Scientist: The residue that stands out at this site is a small alanine in a helix, ringed by four binder side chains. The target is UDP-N-acetylmuramate-alanine ligase from Bacteroidales, possibly just one domain, and the binder is a nanobody, numbered sequentially along its chain.

Target: MMNIETIESVYFVGAGGIGMSALVRYFLSKGKTVAGYDRTATPLTEELIAEGAQIHYEENVDLIPQACRNKKSTLVVLTPAVPEDHAELTYFRSNGFEIQKRAQVLGTITHSSKALCVQVHTERPPLRAWLRIYCISRM

Starting nanobody: QVQLQESGGGLVEAGGSLRLSCLGSGLDVSTYWMGWFRQAPGKEREFVASIKERGGTTNYADSVKGRFTISRDNAKNTVYLQMSSLKPEDTAVYYCAGYDSYYRRVWGQGTQVTVSS

A model of the two together, with the target as the first chain:
Amino acid sequence: MMNIETIESVYFVGAGGIGMSALVRYFLSKGKTVAGYDRTATPLTEELIAEGAQIHYEENVDLIPQACRNKKSTLVVLTPAVPEDHAELTYFRSNGFEIQKRAQVLGTITHSSKALCVQVHTERPPLRAWLRIYCISRM
Amino acid sequence: QVQLQESGGGLVEAGGSLRLSCLGSGLDVSTYWMGWFRQAPGKEREFVASIKERGGTTNYADSVKGRFTISRDNAKNTVYLQMSSLKPEDTAVYYCAGYDSYYRRVWGQGTQVTVSS
């Protein structure tokens, strides 16, 4: 299982959902390279790009940034809406990358942060999602 | 080697102004996305402002809109954050961020800004 400290890059296959945007922002705040694919440009995905994420809207393996091609340091995050035959997903599976869904990623964050839980927090308007981390010292 | 070096931090009274600078070495600040983040004591690092590669389009966190301005001087390979109407809640370490030619995140060391009430 990858630890937040060993992750250098995070790649989102499906970056644009409200819950996924909280994870994008979290990893950006941790200094990670964040990139991804989404089917459709939206105000939310454009906001994430403005915040430093590298999101493209074409299903194309060649658009995966070089920084996200090292399986030892790249965590792939998958949204349920992405088809199983998505070309970029196939690339990551075939090359042995660690792929996690949102709940697994929250578990990874909790474990690395010595936290009891991680909660997605949303604010209005503009609609924004953030992670709220409830940290209690544990031995 | 690629580096970003912040400067211009300091102590300032509420309502005052300060300009932060971020000097790029080994990268061209006009080629890549550039941005500022900040981290207050006990808080997560948060986005403050960005300027898109080449196009100059800027974006700001809601908490700083109308008070902060990001800009760059390509001749000096430097990105600026002009901060005005400073508030105690703006107290933080400010980090410059960008990307290297492999599109990996590059951070500066940070510069402390302290706003006294």

Colleague: That alanine is the target's A50, met by the binder's W33, F47, S50 and N59. Every structure and outcome here is a computer prediction, untested by experiment.

Scientist: Each step builds on the best design so far, the incumbent. What does Y99T in CDR3 do?

Colleague: Predicted binding is stronger, so T99 is carried forward. The tyrosine hydrogen-bonds to the backbone of target G52 and rests against Q54, while threonine only grazes Q54. Losing those contacts doesn't explain the gain.

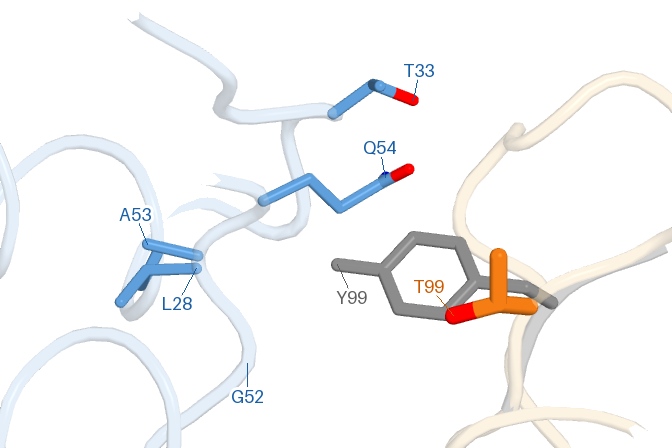
Y99T near target G52 and Q54, with the old side chain gray, the new one orange and target residues blue. Here and below, any dashes link polar atoms that lie close in one sampled model; a bond that most other predictions lack is treated as absent in the text.

Scientist: And Y103R, further along that loop?

Colleague: Predicted affinity decreases sharply, and Y103 stays. Its backbone hydrogen-bonds to target Q54, and it lies against Q54 and P65. With arginine there is no reliable binding arrangement. A long, charged chain may be a poor substitute for a flat ring beside proline.

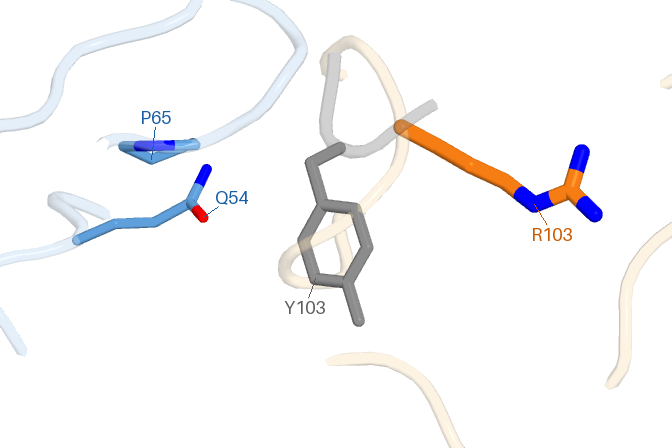
Y103R beside target Q54 and P65.

Scientist: What about two CDR3 mutations together, Y102D and R105G?

Colleague: The modelled interaction gets much weaker, and neither is kept. Y102 touches target Q66 and forms a backbone-to-backbone hydrogen bond with A67. R105 bonds to target T33 through its own backbone and also to the backbone of G52. The variant has no dependable placement, and this step alone can't separate the two mutations.

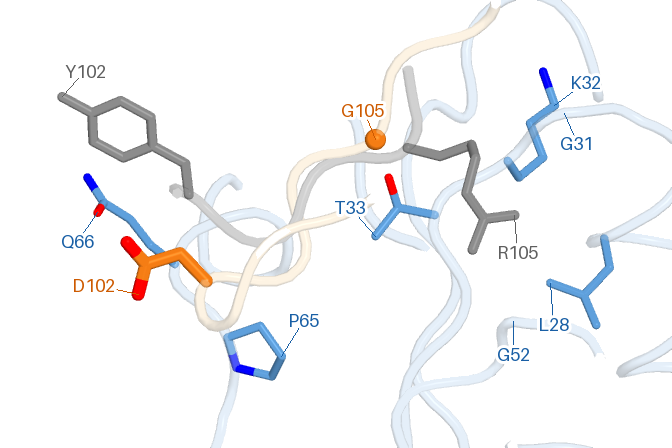
Y102D and R105G laid onto the earlier pose, near target T33, G52 and Q66.

Scientist: How does R104Y fare, also in CDR3?

Colleague: Predicted binding is far weaker, so the incumbent stands. R104 lies against target A67, and with tyrosine the complex becomes uncertain. Perhaps a rigid ring can't follow the path of arginine's flexible chain.

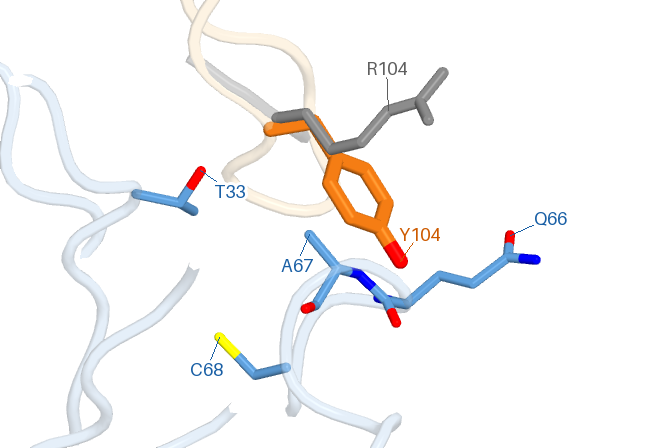
R104Y laid onto the earlier pose, near target T33, Q66 and A67.

Scientist: And a smaller residue there, R104V?

Colleague: Again predicted affinity decreases steeply, and R104 remains. Valine could plausibly pack against target A67 too, yet no convincing arrangement emerges. Bulk alone can't explain both results; both replacements give up flexibility and positive charge.

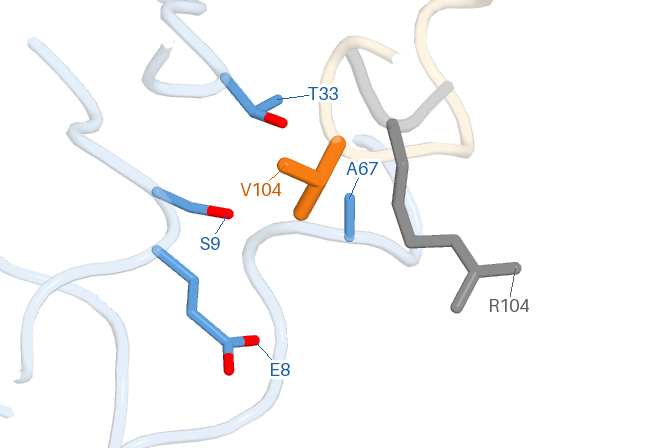
R104V laid onto the earlier pose, near target E8, T33 and A67.

Scientist: What does Y102D do by itself?

Colleague: The modelled interaction gets stronger, and D102 joins the incumbent. Aspartate keeps both the contact with target Q66 and the backbone bond to A67, so the ring seems dispensable, though the contacts don't account for the gain. This points to R105G, alone or in combination, as the earlier pair's problem.

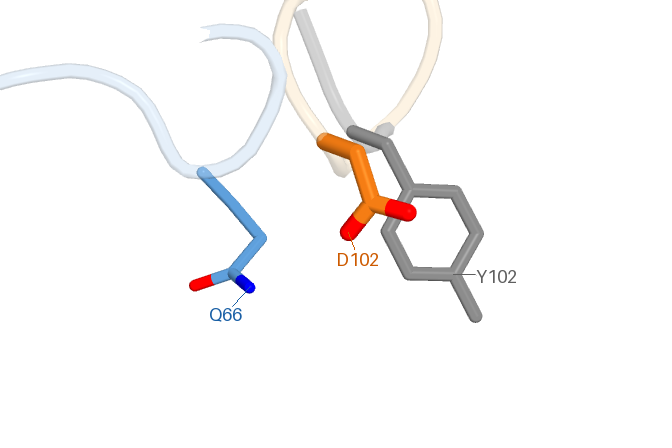
Y102D beside target Q66.

Scientist: What happens with a larger ring in CDR3, Y103W?

Colleague: Predicted binding is much weaker, so tyrosine stays. Tryptophan keeps the backbone bond to target Q54 and the packing on Q54 and P65, but neighbouring D102 loses its backbone bond to target A67. The larger ring may be nudging the loop out of place.

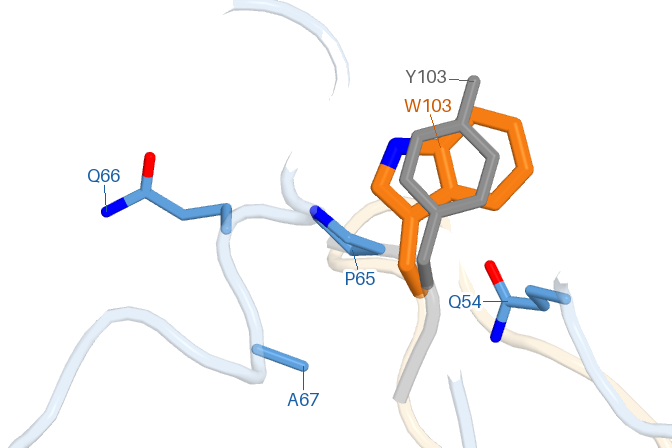
Y103W among target Q54, P65, Q66 and A67.

Scientist: Over in CDR2, what about K52R?

Colleague: Predicted affinity increases, and R52 is adopted. Lysine and arginine both form a salt bridge with target E46, while binder R105 loses its packing on target K32. Arginine's broader charged group may meet the glutamate better, but the contacts show no clear cause.

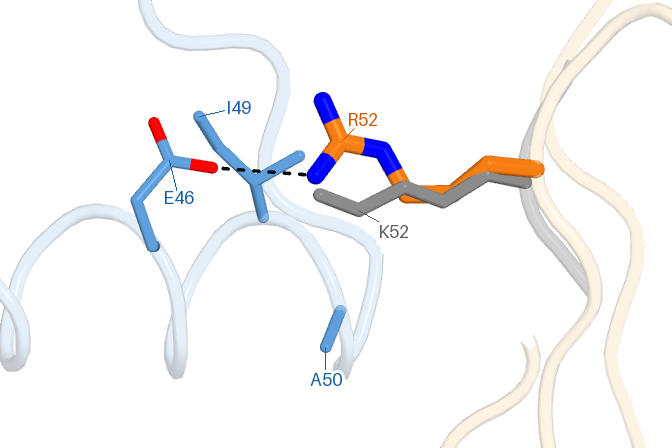
K52R near target E46, I49 and A50.

Scientist: How does R104Y do on this updated incumbent?

Colleague: The modelled interaction again gets far weaker, and arginine stays. In place of R104's contact with target A67, there is no trustworthy arrangement. D102 and R52 don't make tyrosine acceptable here.

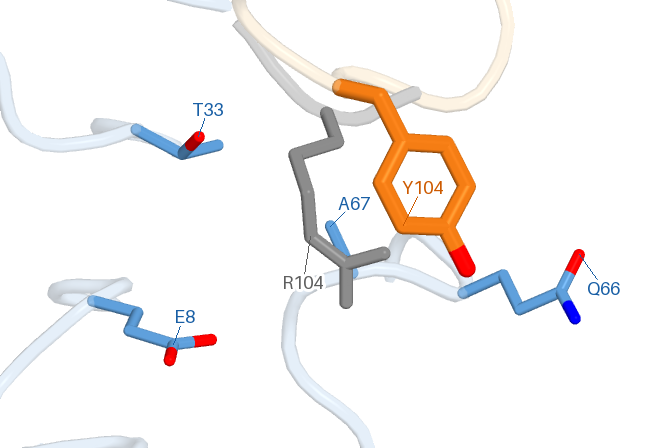
R104Y near target T33, Q66 and A67.

Scientist: And S50L in CDR2?

Colleague: It brings a large decrease in predicted affinity and is dropped. The binder's S50 hydrogen-bonds to the backbone of the target's A50, and the leucine variant can't be placed with confidence. Leucine has no hydroxyl for that bond and probably crowds a tightly enclosed spot.

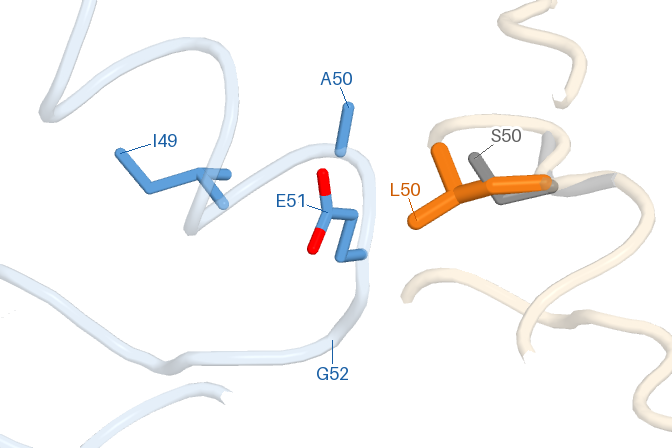
S50L laid onto the earlier pose, near target I49, A50 and E51.

Scientist: What about R52Q in CDR2 with Y103H in CDR3?

Colleague: Predicted binding is stronger, and both enter the incumbent. Glutamine gives up the salt bridge with target E46 and merely brushes I49 and A50. Histidine keeps the backbone bond to target Q54 and the packing on P65, and adds a second hydrogen bond to Q54. A compact polar ring plausibly suits that glutamine, but neither mutation can take the credit alone.

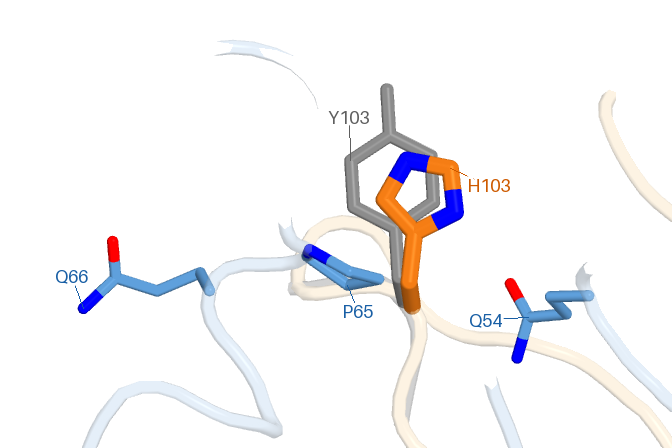
Y103H beside target Q54, P65 and Q66.

Scientist: Suppose Q52N is paired with a reversion, T99Y?

Colleague: The modelled interaction gets much weaker, so Q52 and T99 stay. Asparagine has no consistent target contact. Tyrosine regains its bond to the backbone of target G52 and packs on G52 and Q54. However, binder W33 trades its hydrogen bonds to the backbones of target I49 and A50 for simple packing, and no longer rests on E51. That may be the cost, though either mutation could cause it.

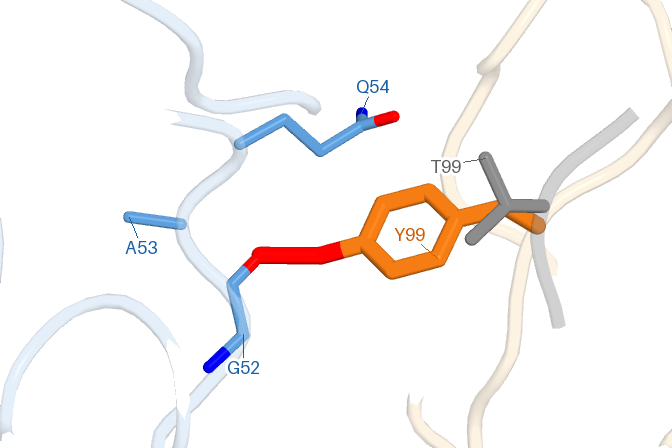
T99Y near target G52, A53 and Q54.

Scientist: What does D102E do?

Colleague: Predicted affinity is essentially unchanged, and the incumbent keeps D102. The longer acid still touches target Q66 and makes the backbone bond to A67, an interaction that needs no particular side chain.

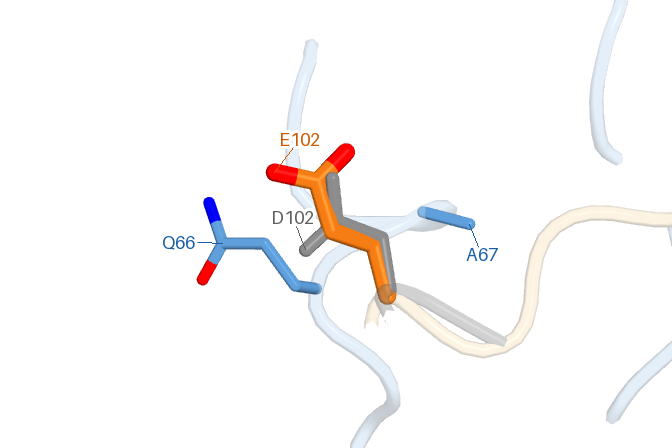
D102E beside target Q66 and A67.

Scientist: And R104K?

Colleague: Predicted binding holds about level, so R104 is retained. Lysine only skims target T33 and A67, where arginine packs on A67. Set against tyrosine and valine, this suggests that a long, flexible, positive side chain matters more than that packing, although no salt bridge appears to explain it.

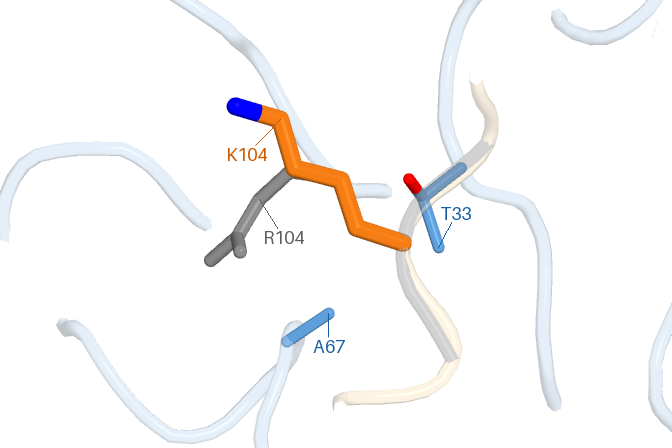
R104K near target T33 and A67.

Scientist: How about N59V in CDR2 with D102M?

Colleague: The modelled interaction gets weaker, and both are set aside. Valine rests on target A50 as asparagine does, and methionine preserves the Q66 contact and the A67 backbone bond. Both swap polar groups for greasy ones, but the contacts reveal neither the cause nor which mutation is responsible.

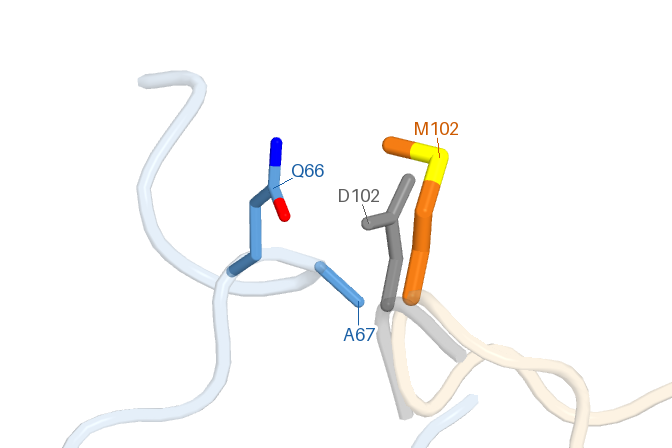
D102M beside target Q66 and A67.

Scientist: And D102I with R105G?

Colleague: Predicted affinity decreases heavily, leaving the incumbent as it is. D102's contacts with target Q66 and A67, and R105's with T33 and G52, give way to an uncertain complex. Glycine removes the side chain and may loosen the backbone that bonds to T33. It features in both pairs that lose their placement with a change at 102, though isoleucine may contribute here.

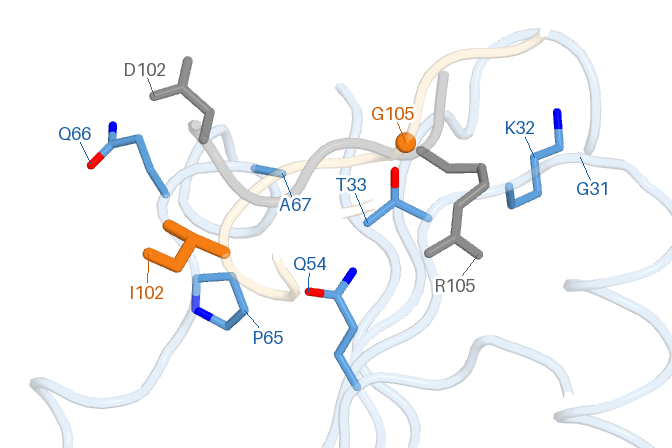
D102I and R105G laid onto the earlier pose, near target T33, Q66 and A67.

Scientist: What about Q52N with H103Y?

Colleague: Predicted binding is far weaker, and neither is adopted. The incumbent has Q52 brushing target I49 and A50, and H103 bonding twice to Q54 beside P65; the variant has no settled arrangement. Tyrosine is accommodated at 103 in earlier incumbents and Q52N appears in two large losses, so asparagine is suspect, though never tested alone.

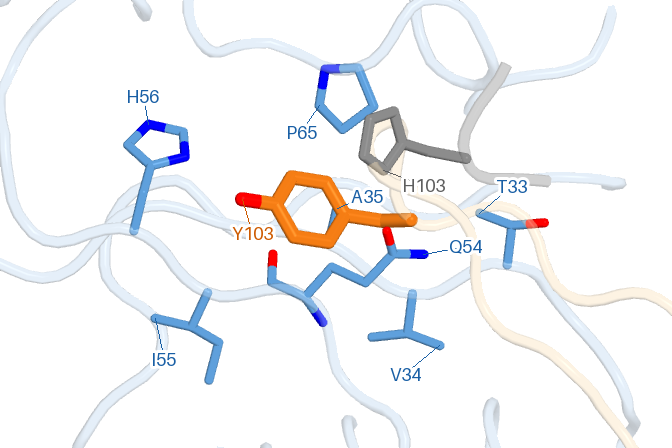
H103Y laid onto the earlier pose, near target Q54, H56 and P65.

Scientist: Which design comes out best overall?

Colleague: The one carrying K52Q, Y99T, Y102D and Y103H. Its predicted binding is much stronger than the starting nanobody's, and its interface is modelled with confidence.

Final nanobody: QVQLQESGGGLVEAGGSLRLSCLGSGLDVSTYWMGWFRQAPGKEREFVASIQERGGTTNYADSVKGRFTISRDNAKNTVYLQMSSLKPEDTAVYYCAGTDSDHRRVWGQGTQVTVSS

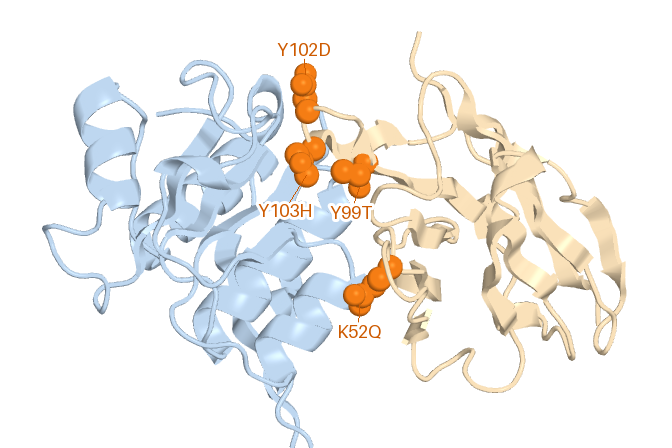
The final complex, with the target pale blue, the binder pale orange and side chains that differ from the start as orange spheres.

Scientist: So what does this target want from a binder?

Colleague: The predictions favor hydrogen bonds to its exposed backbone. Around target I49 and A50, the binder's W33 and small S50 supply them, while F47 and N59 pack on A50. In the framework, E44 forms a salt bridge with target K30, and W107 bonds to the backbone of G31.

In CDR3, they favor threonine over tyrosine at 99, an acid at 102 beside target Q66 and A67, a modest ring such as histidine at 103 against Q54 and P65, arginine or lysine at 104, and arginine at 105 against T33 and G52. Glutamine serves at binder position 52 alongside H103, even without a salt bridge.

They disfavor leucine at 50, arginine or tryptophan at 103, and tyrosine or valine at 104. Glycine at 105, asparagine at 52 and greasy replacements at 59 and 102 also look best avoided, though that evidence comes only from paired mutations.